The starting design is a 76-residue minibinder that sits against a mostly loop-built surface of its target, bacteriophage lambda head decoration protein D from Chromatiaceae. Every structure and effect described here is computed, and none has been confirmed by experiment.

Target sequence: MTIHVSQTSDAYAPQELVHGNTHMLLAEKVTVASGQTLTAGAILGKGAASKYYTASLNDLAGDPVADGRDDPVGILAHDVDASTADQSALMYTRGDFIEGACAADSSLNAATVKAALRALNIYLIAAE

Starting binder sequence: GNGSLLPLTPEERRNPKLALRRLVDANWPDPEKANRGFELMLAKMYRAAEEGRPFAKSFSPGRIVATPAQIERVRQ

Structure prediction before any mutation:
């Protein structure tokens, strides 16, 4: 199955996130939890109530959390303003992505996040 | 920065409870948060072993991977 990505404006730039091999992209629709403003390339984890967050060891108040959001599972495909309400969004679950365009919360080590994503067939590749 | 990994000693690599304590303390400088984080992650580690699954977690200073056998050897 191939997700076809097309662009019709300057507001969407999949080539700035996706490294290549676009026919290998897989994605799913997810709920991004309220209280977040995220950009394309955010590395996501699944938290309580099956809602998604920037992958982090902390909740949005900065306290330790163990609801599963610290396990990276996907890459946010587009900008999402969930600052005041939950928002539906597209998350990539497989593909090749530009490493410098992706980030999780600083509570997680970037190199170990990269390794965890690789085990899920999500590959962060340095731009040439 | 976040790109540096905290080197674990051979003893810490063999004892996942020690590894967890060290990584948690480095991740949360505030002792109250570190103790809470330790409690939460230790419970998840023991639960993983009870379910026959490895415990694997990424922290800012590094990653811990512990098998059920390793976890059972350090359980009190």
């Amino acid at each position: 199955m191939t997700i076809h990505v097309s662009q019709t404006s300057d507001a969407y730039a999949p080539q700035e996130l996706v490294h290549g091999n676009t026919h290998m992209l897989l994605a799913e629709k997810v709920t991004v939890a309220s209280g977040q403003t995220l950009t394309a390339g955010a590395i996501l984890g699944k938290g309580a109530a099956s809602k998604y967050y920037t992958a982090s060891l902390n909740d949005l108040a900065g306290d330790p959390v163990a609801d599963g959001r610290d396990d990276p599972v996907g890459i946010l495909a587009h900008d999402v303003d969930a600052s005041t309400a939950d928002q539906s969004a597209l998350m990539y679950t497989r593909g090749d992505f530009i490493e410098g365009a992706c980030a999780a919360d600083s509570s997680l080590n970037a190199a170990t996040v990269k390794a965890a994503l690789r085990a899920l067939n999500i590959y962060l590749i340095a731009a040439e | 920065g976040n790109g540096s990994l905290l080197p674990l000693t051979p003893e810490e690599r063999r004892n996942p409870k020690l590894a967890l304590r060290r990584l948690v303390d480095a991740n949360w400088p505030d002792p109250e948060k570190a103790n809470r984080g330790f409690e939460l992650m230790l419970a998840k580690m023991y639960r993983a072993a009870e379910e026959g699954r490895p415990f694997a977690k990424s922290f800012s200073p590094g990653r811990i991977v512990a098998t059920p056998a390793q976890i059972e050897r350090v359980r009190q």

The binder's Trp28 and its third helix (Lys33, Leu40, Met41, Lys44) cover a target stretch that includes Leu57, Pro64, Val65 and Ala66. The binder's first strand and the loop after it supply Lys57, which pairs with target Asp70 and Asp71, and Ser58, Phe59 and Ser60, which hydrogen-bond along the target segment from Ser107 to Thr112. Each round mutates the binder and compares the result with the reference, the best design so far.

What does G3N do near the binder's N-terminus? Predicted binding is essentially unchanged. Gly3 only grazes target Asn109, and asparagine does the same, so its amide finds no steady partner. The starting design remains the reference.

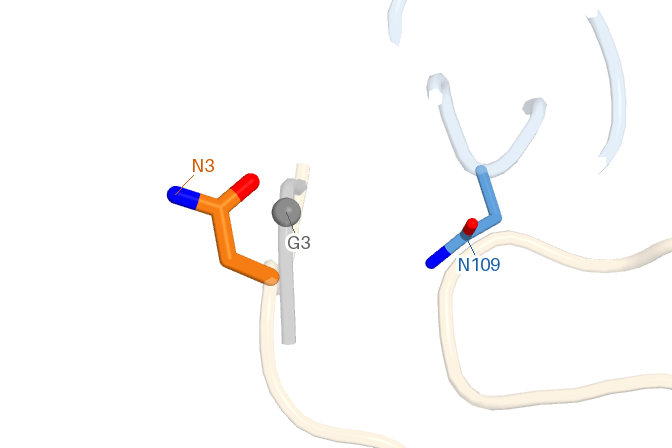
G3N beside target Asn109, with the old side chain in gray, the new one in orange and target residues in blue. In every panel, a dashed line is a polar contact in that particular model; the text goes by what most predictions agree on, which may be fewer bonds.

How do G3S, D25E and S60G fare together? They are predicted to impair binding and are dropped. Ser3 loses the faint touch on target Asn109, and position 25 has no steady target contact either way. Gly60 keeps the backbone hydrogen bonds to target Ser107 and Asn109. The contacts offer little explanation, though a more flexible glycine might make those bonds costlier to form.

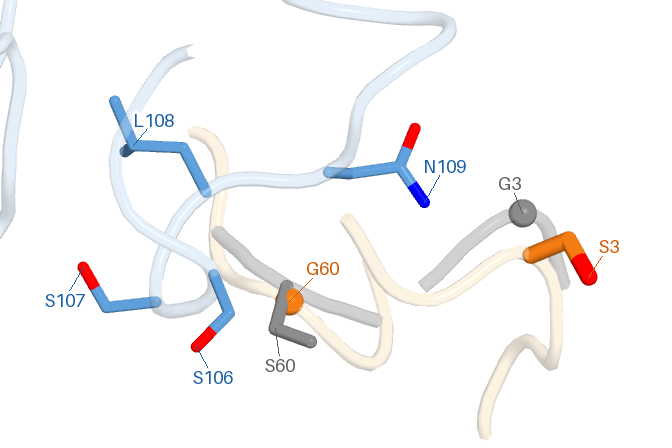
S60G and G3S, with target Ser106, Ser107, Leu108 and Asn109.

What follows from N27D, K33Q and F59M? Predicted affinity falls sharply, and the binder can no longer be placed reliably. In the reference, Asn27 brushes target Leu57 and Ser107, Lys33 hydrogen-bonds to the backbone of target Gly62, and Phe59 rests against Leu57. Adding an acid, shortening the lysine or removing the ring could each contribute. None is kept.

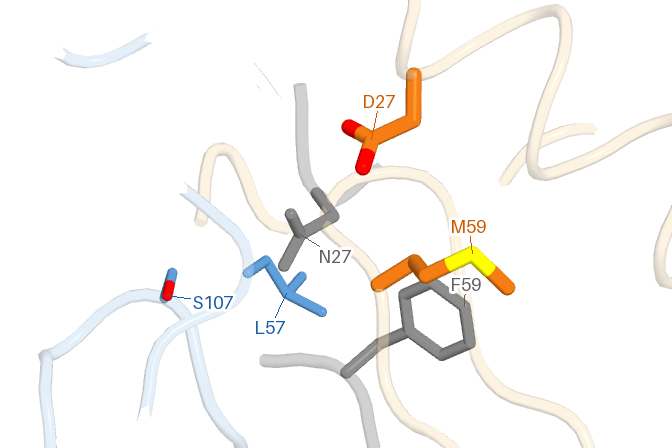
F59M and N27D, with target Leu57 and Ser107.

Does N35D, in the third helix, matter? The calculation rates it level with the reference, which stays. Neither asparagine nor aspartate holds a steady target contact here, probably why the added charge is tolerated. Binder Lys44 slips off target Ala66 without evident cost.

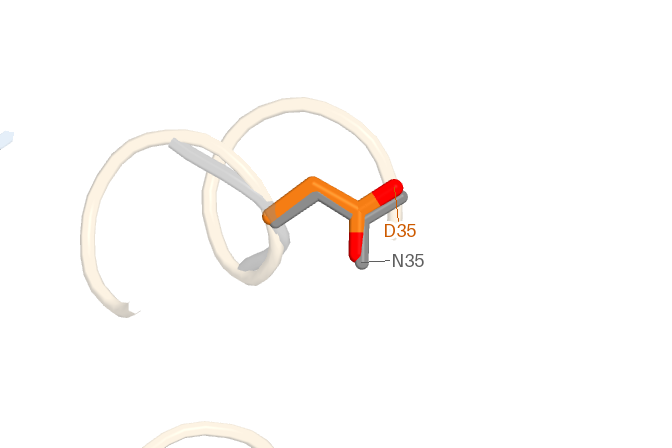
N35D, with no target residue near enough to draw.

What about D25E with W28Y? The pair is strongly disfavored by the calculation and discarded, with no dependable docking arrangement. Asp25 has no steady target partner, whereas Trp28 lies against target Leu57 and Pro64 and hydrogen-bonds to target Asn58. Tyrosine has a smaller ring system and a differently placed donor, making it the likelier cause, although it is not tested alone.

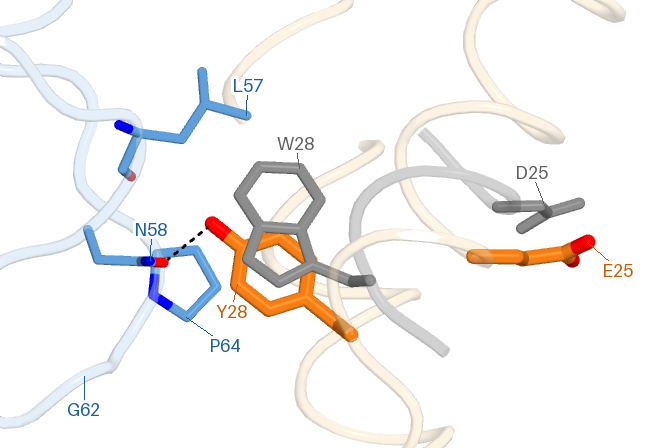
W28Y and D25E, with target Leu57, Asn58, Gly62 and Pro64.

How does the binder respond to L5A, L40I and M41K? Predicted binding is much weaker, and its position on the target becomes uncertain. In the reference, which stands, Leu5 skims target Asn109 and Thr112, Leu40 covers target Pro64, Val65 and Ala66, and Met41 also meets Ala66. Isoleucine branches closer to the backbone and lysine brings a charge, so either might fit this nonpolar patch poorly.

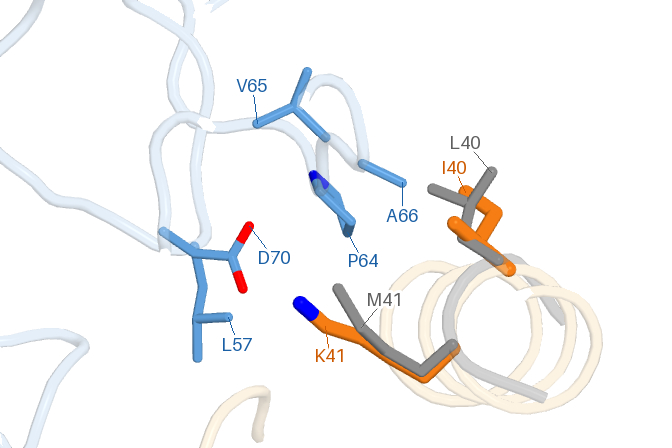
L40I and M41K laid onto the reference's pose, with target Leu57, Pro64, Val65, Ala66 and Asp70.

What is the effect of E32D? Predicted affinity holds steady, and the mutation is not adopted. This third-helix position has no lasting contact with the target before or after, and the shorter side chain keeps the same charge.

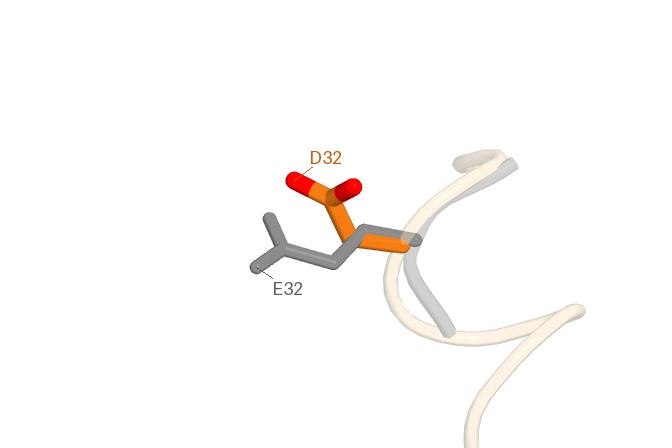
E32D, with no target residue within drawing range.

What happens with R14A and R63A? They are predicted to improve binding, and this design becomes the reference. Position 14, in the first helix, makes no steady target contact. In the second strand, Ala63 touches target Thr112 just as Arg63 did, so that contact does not need a long, charged side chain.

Elsewhere, binder Arg36 settles against target Pro64, Lys44 forms a salt bridge with target Asp71, and Ser58 gains a hydrogen bond to the backbone of target Asn109. Binder Lys57 stops leaning on target Asp70 but keeps its salt bridges. Removing bulk may let the binder seat better, though the credit cannot be divided between the mutations.

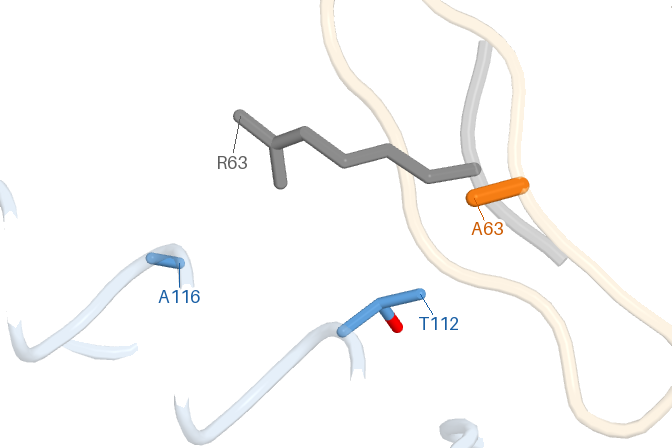
R63A, with target Thr112 and Ala116.

Where do R36I, L40M and S58D lead? The calculation heavily disfavors them and finds no trustworthy placement, so they are set aside. Arg36 and Leu40 both lie on target Pro64 in the reference, while Ser58 hydrogen-bonds to target Asn109 and Thr112. Aspartate cannot donate a hydrogen bond as serine's hydroxyl does, but the reshaped helix face could matter as much.

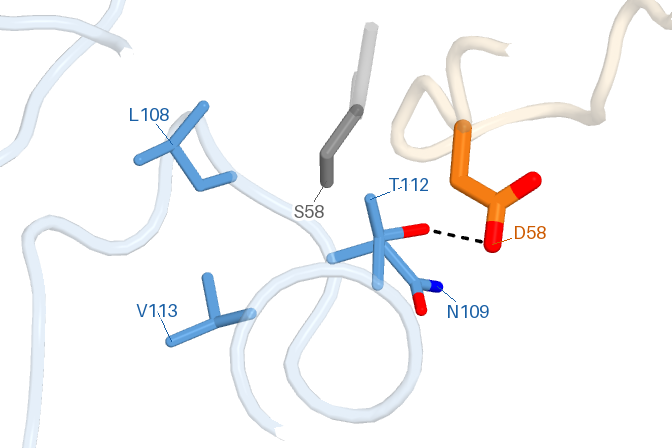
S58D, with target Leu108, Asn109, Thr112 and Val113.

And G37I with S58Y? Predicted affinity drops steeply, leaving the binding arrangement unresolved and the reference in place. Gly37 sits just within reach of target Pro64, and Ser58 lies close against target Asn109 and Thr112. Both replacements are far larger, so crowding at either site is a plausible cause.

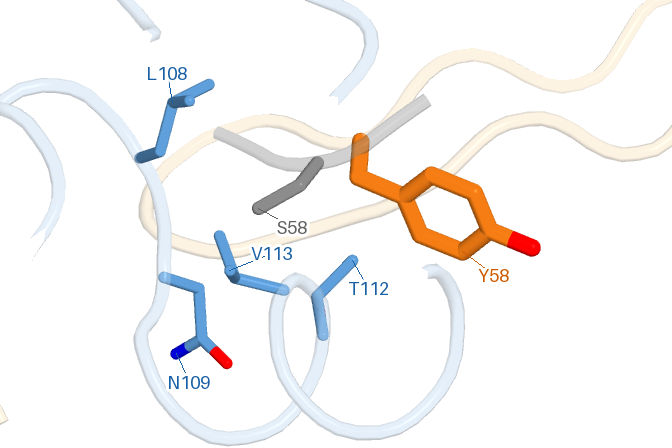
S58Y, with target Leu108, Asn109, Thr112 and Val113.

How does E32D behave in the design carrying Ala14 and Ala63? Predicted binding is again about the same, and the reference stays. Neither acid engages the target steadily, so the position appears indifferent to this shortening in both backgrounds.

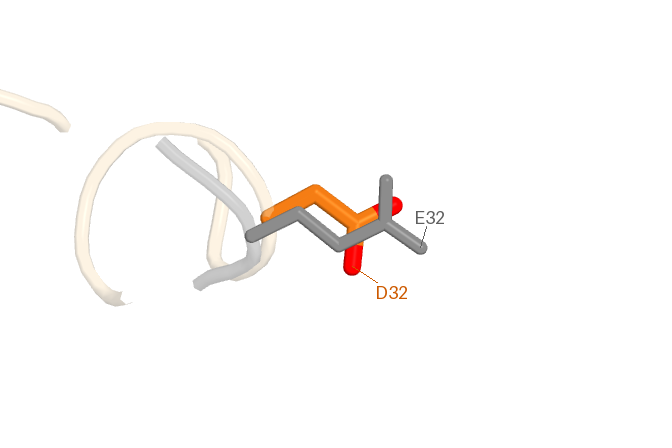
E32D, with no target residue close enough to show.

What do N35D and E39D do as a pair? They leave predicted affinity roughly where it was and are not carried forward. Both belong to the third helix, but neither has a steady target partner before or after. Position seems to count for more than merely belonging to a helix that meets the target.

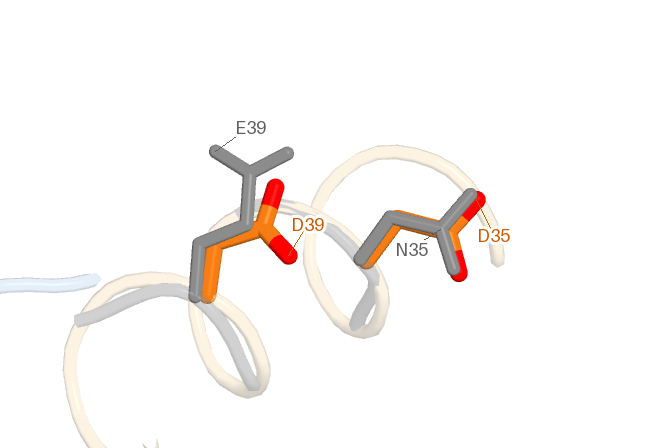
N35D and E39D, with no target residue nearby to draw.

What does K33L do by itself? It is predicted to impair binding severely and is rejected. In the current reference, Lys33 lies along target Pro64, hydrogen-bonds to the backbone of Gly62 and forms a salt bridge with target Asp63. Leucine keeps only the Pro64 contact. Binder Arg36 shifts from Pro64 to pair with Asp63, and binder Ser58 loses its hydrogen bond to target Thr112.

The loss belongs to this mutation alone, and suggests that the site needs lysine's charged tip as well as its hydrocarbon stem. That would also fit the earlier result with uncharged glutamine.

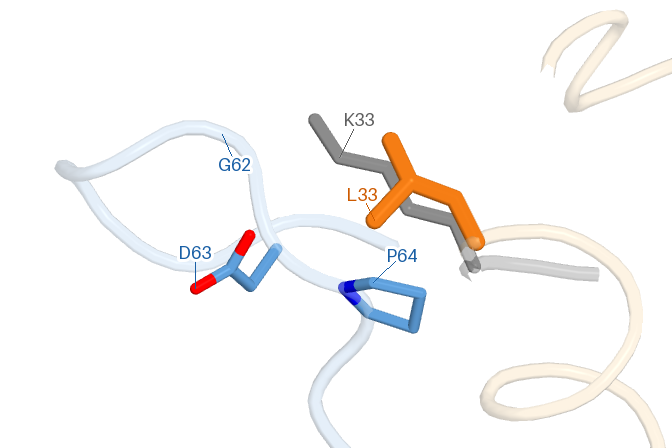
K33L, with target Gly62, Asp63 and Pro64.

What comes of D25S, E32D and P61K? Predicted binding is stronger, and all three pass into the new reference. None of these positions contacts the target steadily before or after, so contacts do not explain the gain. E32D was neutral alone, which points toward the other two or the combination. A more positive net charge might suit the target's acidic loop.

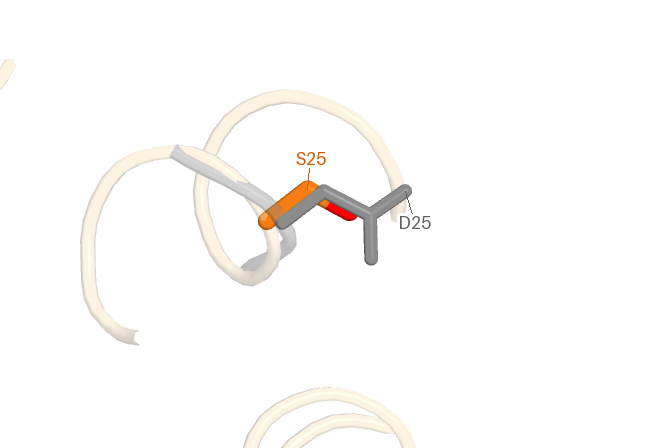
D25S, with no target residue near enough to draw.

How does V24A fare in the second helix? Predicted affinity rises, and the reference now includes Ala24. Neither valine nor alanine has a steady target contact. Alanine is generally more comfortable in a helix than valine, so the benefit may come through the binder's own fold, but that is an inference.

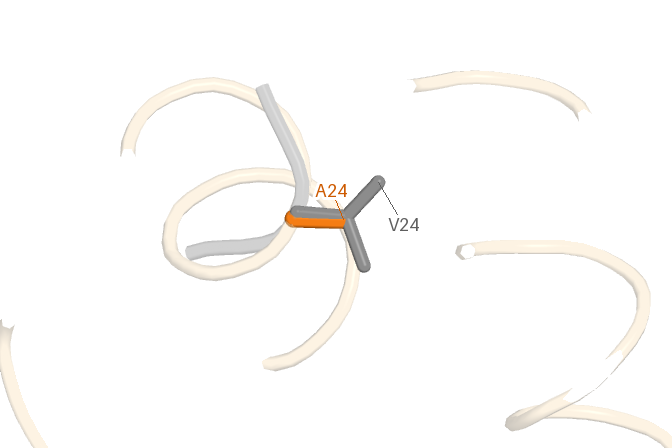
V24A, with no target residue within drawing range.

What results from G37R and F59Y? Predicted binding weakens greatly, no reliable complex emerges, and both are dropped. Arginine adds a long side chain where Gly37 just clears target Pro64, echoing the bulk of the earlier isoleucine. Tyrosine adds a polar hydroxyl to the ring that meets target Leu57. Either could disturb the fit.

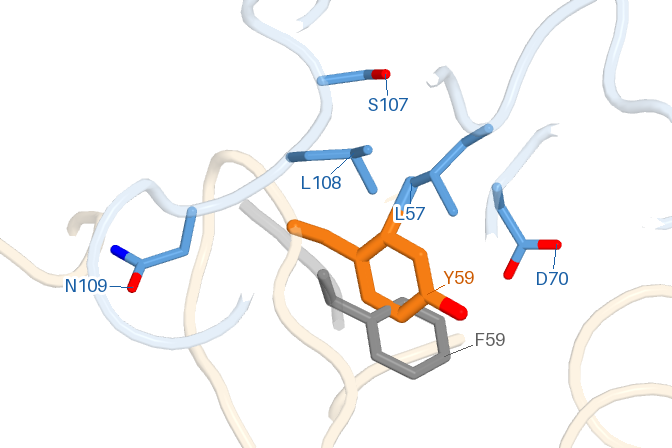
F59Y, with target Leu57, Asp70, Ser107, Leu108 and Asn109.

What about W28F, L40E and F59M together? They are strongly disfavored by the calculation, which cannot settle the binder's position, and the reference holds. Phenylalanine lacks the donor that Trp28 offers target Asn58. Glutamate puts a charge where Leu40 covers target Pro64 and Val65, and methionine removes the ring beside target Leu57. Their separate costs are unknown.

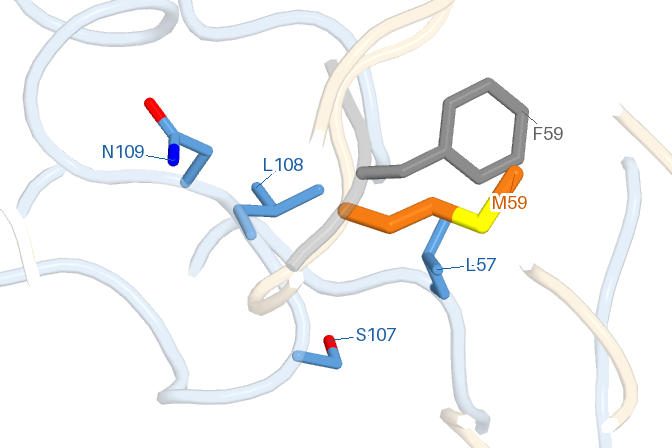
F59M, with target Leu57, Ser107, Leu108 and Asn109.

What do N27L and F59L bring? Predicted affinity falls a long way, and neither is kept. Both leucines rest against target Leu57, yet position 59 loses its backbone hydrogen bond to target Asn109. Binder Gly1 also lets go of target Ser106, and Met41 leaves target Ala66 and Asp70, while Ser60 gains a hydrogen bond to the backbone of target Ser107. Hydrophobic contact alone seems insufficient, perhaps because the phenylalanine ring helps keep the strand aligned.

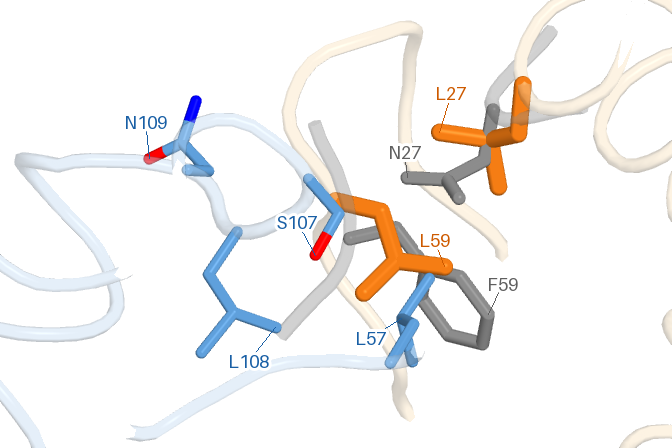
F59L and N27L, with target Leu57, Ser107, Leu108 and Asn109.

The best design overall carries R14A, V24A, D25S, E32D, P61K and R63A. Its interface is modelled with confidence, and its predicted binding is much stronger than that of the starting design.

Final binder sequence: GNGSLLPLTPEERANPKLALRRLASANWPDPDKANRGFELMLAKMYRAAEEGRPFAKSFSKGAIVATPAQIERVRQ

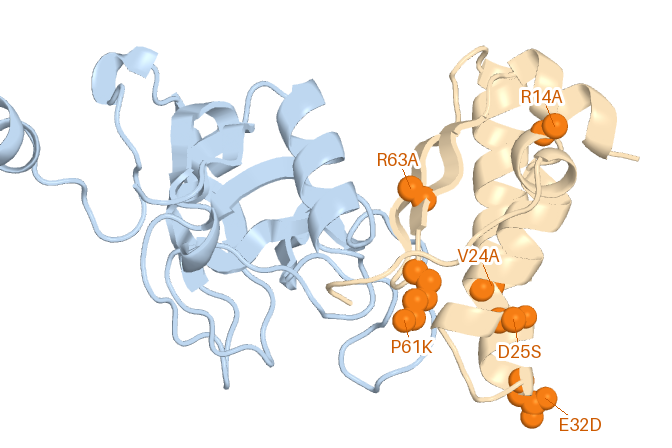
The whole final complex, with the target in pale blue, the binder in pale orange and the side chains that differ from the start as orange spheres.

For this target, the predictions favor a shaped nonpolar surface bordered by positive charges. On the binder, that means large aromatics at Trp28 and Phe59 against target Leu57, with the tryptophan also bonding to Asn58, and Leu40 and Met41 over target Pro64 to Ala66. Binder Lys33 reaches target Gly62 and Asp63, Arg36 lies along Pro64, and Lys44 and Lys57 pair with Asp70 and Asp71. A small hydroxyl at binder Ser58 and the backbones of Phe59 and Ser60 secure the target segment from Ser107 to Thr112, where alanine suffices at binder position 63.

The calculations argue most directly against replacing Lys33 with a nonpolar residue. With less certainty, since these mutations came in groups, they disfavor bulk at binder positions 37 and 58, an acid at 40 or 58, and even similar substitutes for Trp28, Leu40 or Phe59. They favor keeping these central contacts intact and making changes around them, at positions such as 24 and 63.